# Substitutions in a minibinder against flagellar FliJ

The target is the flagellar FliJ protein from Comamonadaceae.

Target sequence: MKVRTCWSALEIKAEQLVAQLRAETGQSLKLLESLSSSKQRVDQMYHEYHSQATAMTSATGMSGVQNHRQFMLQLQSLRERVDNDIGKTRRYLSVLEQRTVEAETERLKMQSLMDNDKLAVQNYENRREQRNMDELGVMQFNRARAA

Starting binder sequence: PSEEEVERVLERVREELRDLPVRVRLRPAGPGSPFVFLRIELPDGAAANFGPRLRDVVEFIELMPFHLSDEEFDETLREDAEFARRFARR

Predicted structure:
């Protein structure tokens, strides 16, 4: 009786998948940090321009007012795109988390099956050793009676 | 802003957009004004006009390519150009 090699192979495969998923999670967290920084930059710029709307009206005439409004509309559009990318990245991170949990659960299952095989091998060897000890006792007893 | 400052920013914007088929023009909005007229033109004649402060132009351009593909960037310019054409008809 021996520990079945299929559990070990499956555990190694699950370990490799967990490592792969954790690496991609790290990369996606770095992207999320970069996107969050960009959102702060866009939000700050929008706030500054929003607070200056009155000064713009008096300084540059109608052409300047419309160009200022166009720039603010573009900042709003850019903010929307950054928010969308943040949302996409967060959804992907959620998928990676679920897949990592599933892969780690599979790894622990395979480890448990290997542990069960190890216990079964140990019990078989213990029972065989006990039978050998019992047989020696019977032979010694029979020898003593013959004598 | 000085002509020297405007030219320096314009060179930087052209470098950032060098891989795109756009023409960029940048002019002061007037004496003493911190604002500029930024115009970006596509080959098909579509153009977008913006009125940012000079100090914000480079950051604005850097943010656009960071989060957009080339196709999305071109579509953004066309949307702004369509708005500008509607404004000009008023």

Every structure and binding outcome here is a prediction from a modeled interface, not a measurement.

## The strands and the third helix

Consider Phe35→Ile/Phe50→Tyr/Phe83→Arg in the binder, which is predicted to improve binding. On strand 2, Ile35 only grazes target Met56, where phenylalanine rested. On strand 3, Tyr50 keeps a ring against target Phe71 and Gln74 but leaves Gln70. On helix 3, Arg83 gives up contact with target Gln70 and Leu73. Elsewhere, binder Arg53 gains target Met56 and binder Phe87 gains target Arg69. These contacts do not clearly explain the gain, and all three substitutions enter the parent sequence together.

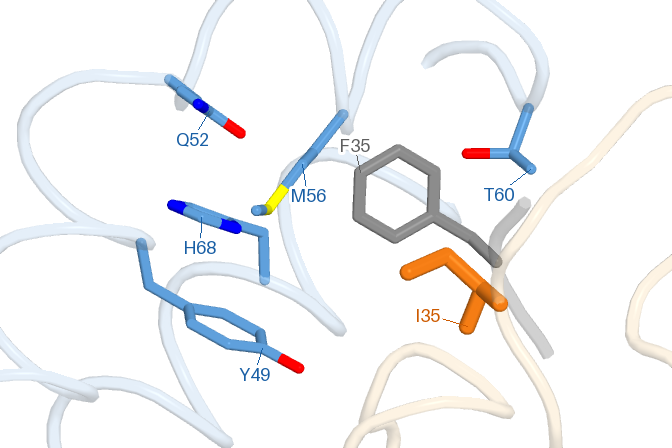
Phe35→Ile, with the old side chain gray, the new one orange, and target residues including Met56 and Thr60 blue. In every panel, a dashed line is a polar contact in that particular model; the text counts only contacts that most of the models share.

The Pro52→Met/Asp80→Asn mutant shows better predicted binding. On strand 3, Met52 extends proline's contact with target Phe71 to Tyr49, plausibly because a long nonpolar chain can reach both rings. On helix 3, Asp80 only skims target Gln74, whereas Asn80 hydrogen-bonds to target Gln70. Binder Tyr50 also gains a hydrogen bond to target Gln74. Either substitution could be responsible, and both carry forward.

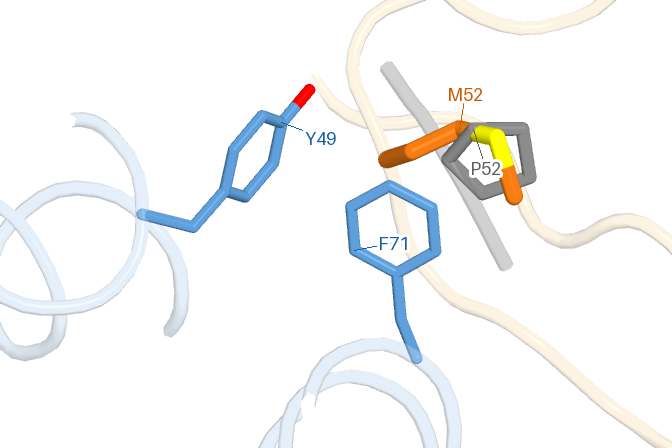
Pro52→Met beside target Tyr49 and Phe71.

Following Asn49→Glu, predicted binding is essentially unaltered. This strand 3 position goes from brushing target Asn67 and Gln70 to hydrogen-bonding with Asn67. The bond may only repay the cost of taking a carboxylate out of water. The parent sequence stands.

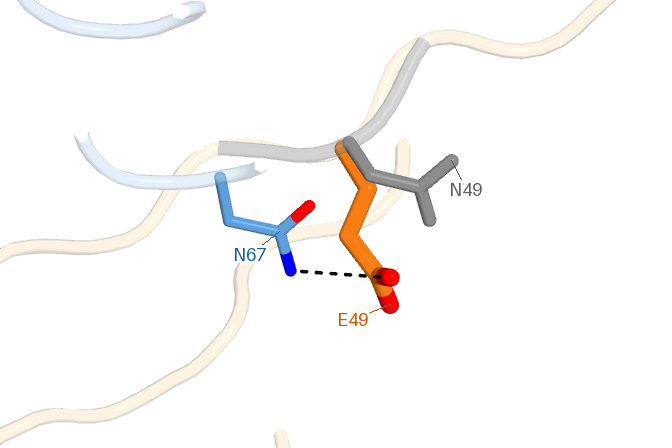
Asn49→Glu beside target Asn67.

Consider Met52→Gln/Thr76→Ile/Ala84→Arg, which is predicted to worsen binding greatly and is dropped. The mutant cannot be placed reliably, so its contacts are unknown. In the parent sequence, Met52 lies against target Tyr49 and Phe71, while Thr76 and Ala84 on helix 3 hardly reach the target. A polar amide may suit those rings poorly, but the larger helix 3 side chains could also be responsible.

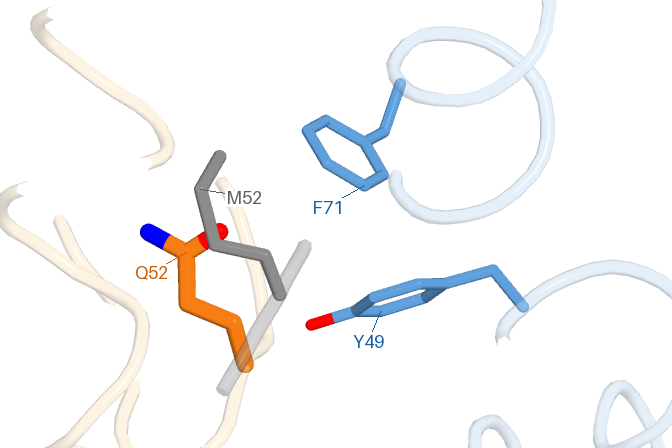
Met52→Gln near target Tyr49 and Phe71, with the mutant laid onto the earlier design's pose.

The Tyr50→Lys mutant shows far poorer predicted binding, with no dependable arrangement on the target. Tyr50 rests against target Gln70, Phe71 and Gln74 and hydrogen-bonds to Gln74. Both phenylalanine and tyrosine sit against this surface, suggesting that it needs a broad ring that a flexible, charged chain cannot replace. Tyr50 stays.

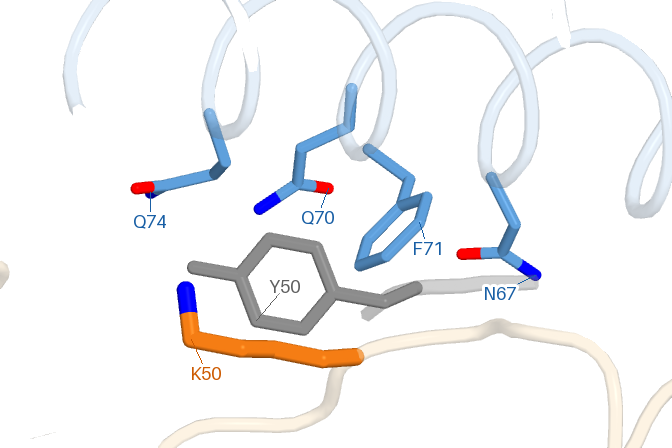
Tyr50→Lys with target Asn67, Gln70, Phe71 and Gln74.

Following Arg53→Tyr, predicted binding is reduced. On strand 3, Arg53 forms a salt bridge with target Glu48, hydrogen-bonds to target Tyr49 and leans on target Met56. The mutant docks differently, with Tyr53 against target Leu35, Arg81 and Val82 and hydrogen-bonded to target Asp85. Arginine's charge and reach probably help set the binder's position, and it is retained.

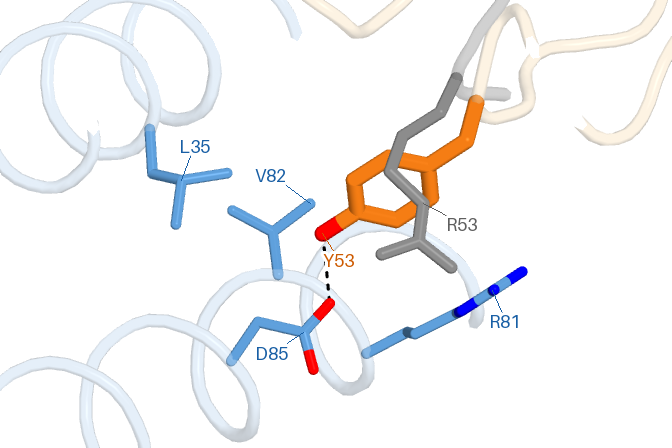
Arg53→Tyr with target Leu35, Arg81, Val82 and Asp85, the old binder laid onto the new pose.

Consider Ile35→Ala, which is expected to leave binding about the same. The shorter side chain nearly loses target Met56, and binder Ala29 loses target Thr60, while binder Arg53 gains a hydrogen bond to target Gln52. Bulk at this strand 2 position seems to matter little. The parent sequence keeps Ile35.

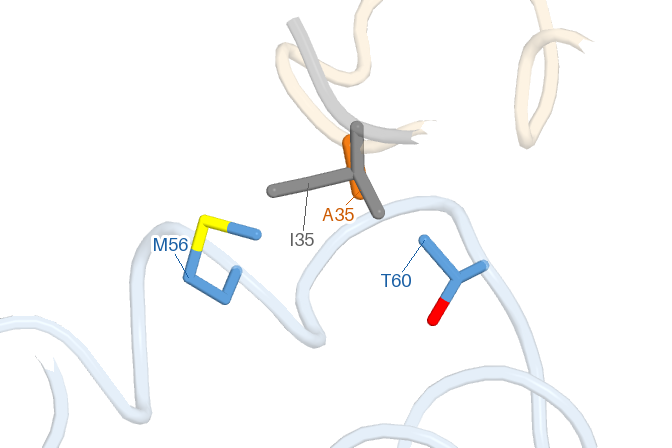
Ile35→Ala near target Met56 and Thr60.

## The second helix and its surroundings

The His67→Phe/Ala84→Gly mutant shows roughly unchanged predicted binding and is not kept. On helix 2, Phe67 preserves contact with target Ser38 and Val82 and adds Leu35, but loses histidine's hydrogen bond to Ser38, perhaps an even trade. Gly84 remains at the fringe, near target Gln66 and Gln70.

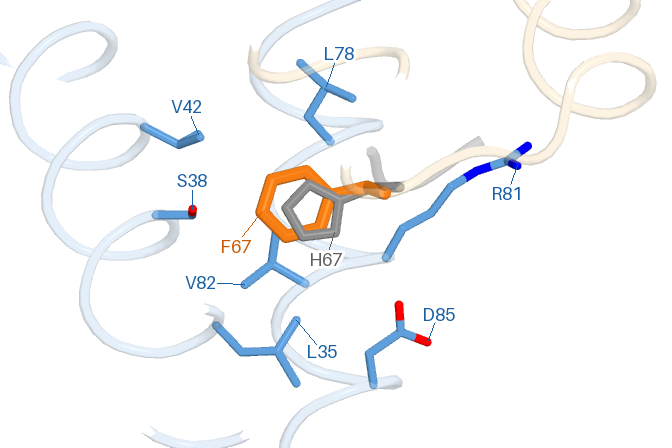
His67→Phe among target residues including Leu35, Ser38 and Val82.

Following Asp56→Ala/Met64→Arg/Phe66→Leu, predicted binding is sharply reduced, and no trustworthy complex emerges. In the parent sequence, Asp56 hydrogen-bonds to target Tyr49, Met64 meets target Gln74 and Leu78, and Phe66 touches target Leu35. Placing a charge against Leu78 is a plausible cost, as is losing the hydrogen bond, but the effects cannot be separated. None of these helix 2 substitutions is kept.

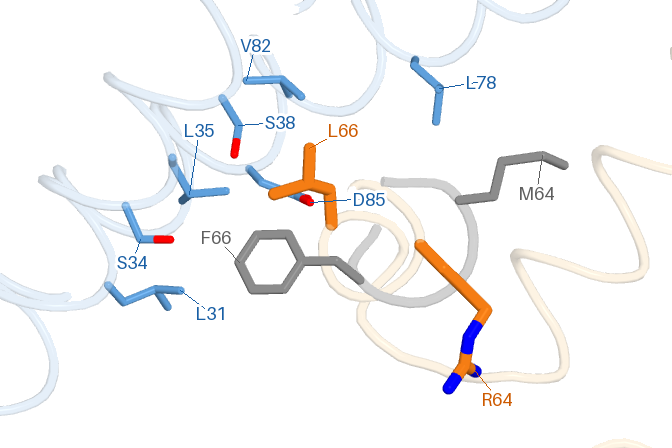
Phe66→Leu and Met64→Arg with target residues including Leu35, Ser38 and Leu78.

Consider Phe60→Arg/Phe66→Met, which is predicted to weaken binding severely, leaving the binder's placement uncertain. Phe60 normally nestles among target Phe71, Gln74, Leu75 and Leu78, while Phe66 meets target Leu35. Burying arginine in the largely nonpolar patch around Phe60 is the likelier problem, although it is not tested alone. The parent sequence is unchanged.

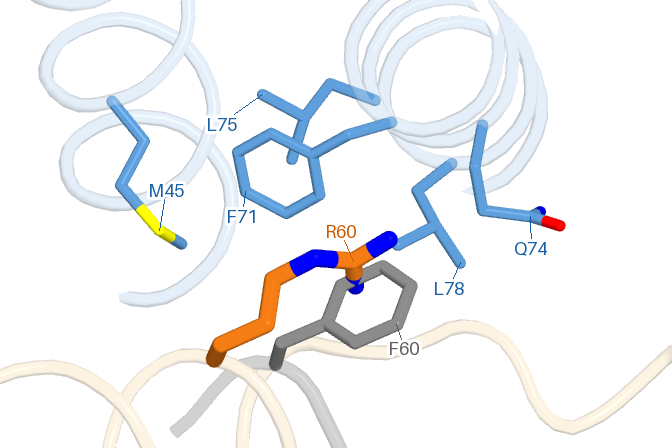
Phe60→Arg near target Met45, Phe71, Gln74, Leu75 and Leu78, with the mutant laid onto the earlier design's pose.

The Pro65→Val mutant shows better predicted binding and becomes the parent sequence. Neither residue makes lasting contact with the target, so the effect appears indirect. Proline lacks the backbone amide hydrogen that a helix uses for hydrogen bonding, and replacing it may let helix 2 and its neighbors settle. Consistent with that, binder Thr76 on helix 3 now rests against target Gln74 and hydrogen-bonds to it.

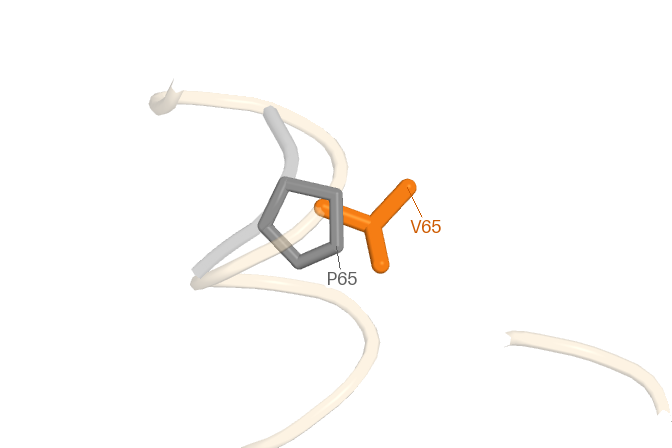
Pro65→Val, with no target residue close enough to be drawn.

Following Asp56→Phe/Glu62→Phe, predicted binding is reduced, and the pair is discarded. Phe56 keeps contact with target Met45 and Tyr49 and adds Glu48, but loses the hydrogen bond to Tyr49. Phe62 forfeits glutamate's salt bridge with target Arg41. Binder Arg53 also loses a hydrogen bond to target Tyr49. New contacts, including a salt bridge from binder Arg55 to target Glu48, apparently do not compensate.

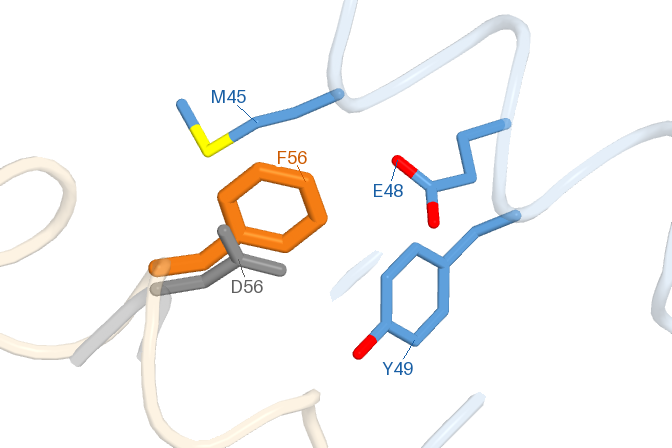
Asp56→Phe beside target Met45, Glu48 and Tyr49.

Consider Phe66→Lys, which is predicted to have little effect on binding and is not adopted. In the current parent sequence, Phe66 only skirts target Ser34 and Ser38, whereas Lys66 hydrogen-bonds to both. This tolerance suggests that the earlier losses involving position 66 owe more to the accompanying substitutions.

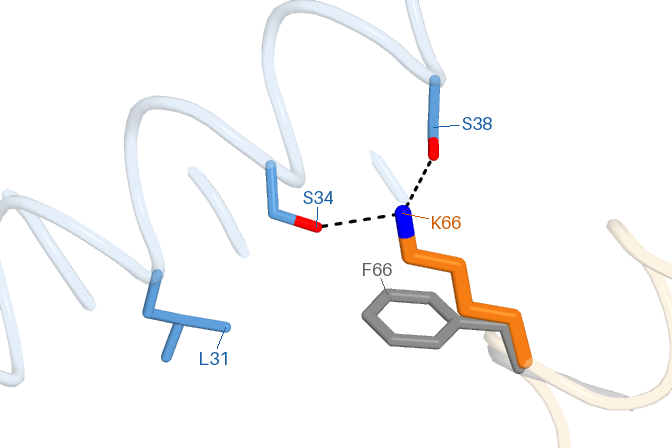
Phe66→Lys with target Leu31, Ser34 and Ser38.

## Around the rim of the interface

The Asn49→Gln/Arg83→Trp mutant shows about the same predicted binding and is set aside. Gln49 makes firmer contact with target Asn67. Arg83, which in this parent sequence hydrogen-bonds to target Gln70 and lies along Leu73, gives way to a tryptophan that scarcely reaches Gln70. The effects may cancel, or both may be small.

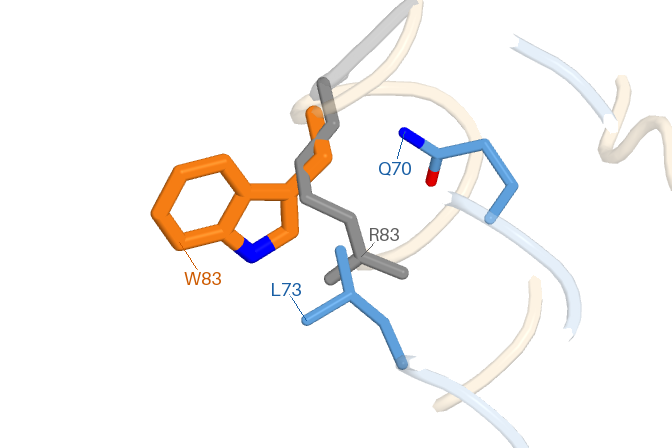
Arg83→Trp near target Gln70 and Leu73.

Following Ser33→Phe/Asn49→Glu/Ala84→Glu, predicted binding is effectively unaltered. In a binder loop, Phe33 covers target Met56, Ala59 and Thr60, where serine made only glancing contact. Glu49 again hydrogen-bonds to target Asn67, and Glu84 stays peripheral. Binder Asn80 takes over from Thr76 in hydrogen-bonding to target Gln74. The extra contact brings no evident net benefit, so the parent sequence stands.

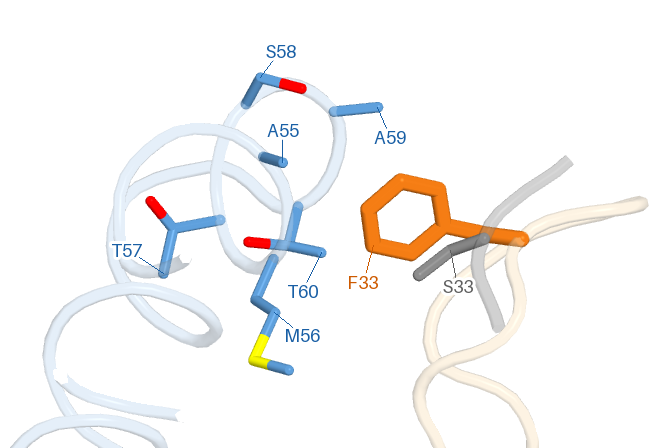
Ser33→Phe along target residues including Met56, Ala59 and Thr60.

Consider Ile35→Tyr/Glu59→Gln/His67→Leu, which is expected to leave binding much as it is and is not carried forward. Tyr35 still meets target Met56. Gln59 touches target Arg41 but loses the salt bridge and the contact with target Met45. Leu67 gives up target Ser38 for Leu78 while keeping Val82 and the backbone hydrogen bond to Arg81. Binder Phe66 settles against target Ser34, Leu35 and Ser38, so added packing may offset the polar losses.

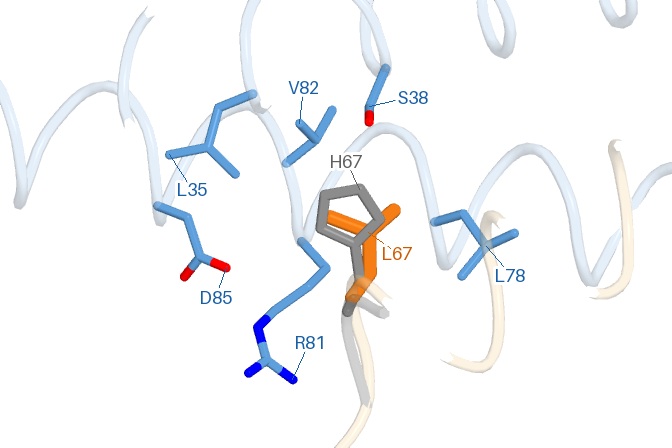
His67→Leu among target residues including Ser38, Leu78, Arg81 and Val82.

## The whole interface

The best design overall carries Phe35→Ile/Phe50→Tyr/Pro52→Met/Pro65→Val/Asp80→Asn/Phe83→Arg. It is predicted to bind far better than the starting binder, and its interface is modeled with confidence.

Final binder sequence: PSEEEVERVLERVREELRDLPVRVRLRPAGPGSPIVFLRIELPDGAAANYGMRLRDVVEFIELMVFHLSDEEFDETLRENAERARRFARR

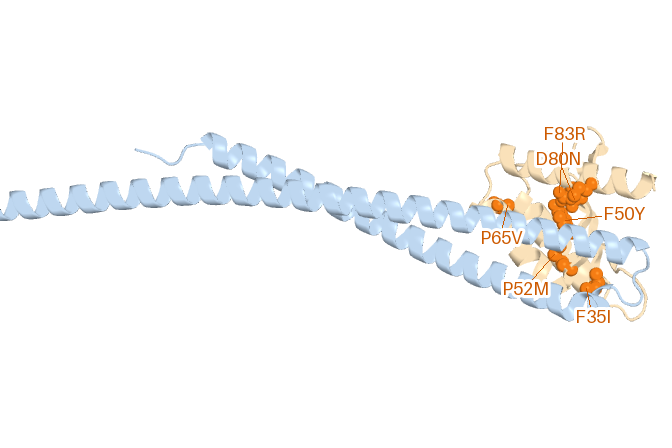
The final complex, with the target pale blue, the binder pale orange, and side chains that differ from the start as orange spheres.

The predictions favor a binder that covers target Tyr49, Phe71, Gln74 and Leu78 with aromatic and nonpolar side chains: rings at binder positions 50 and 60, and methionine at 52 and 64. Of these, only position 50 is tested alone. Beside them, binder Gly51 makes a backbone hydrogen bond with target Asn67.

Around this core, they favor matched polar partners: binder Arg53 for target Glu48 and Tyr49, binder Asp56 for target Tyr49, and binder Glu62 for target Arg41, although the two acids are only changed in combinations. Binder Thr76 and Asn80 supply hydrogen bonds to target Gln74 and Gln70, respectively. Within helix 2, valine is favored over proline at position 65, even without direct contact.

Binder positions 33, 35, 49, 59, 66, 67, 83 and 84 each accept at least some substitutions, but extra contacts there bring no clear predicted gain. The predictions argue against lysine at 50 and tyrosine at 53. Less directly, they argue against polar or charged side chains at 52, 60 and 64, and against replacing the acids at 56 and 62 with aromatic rings.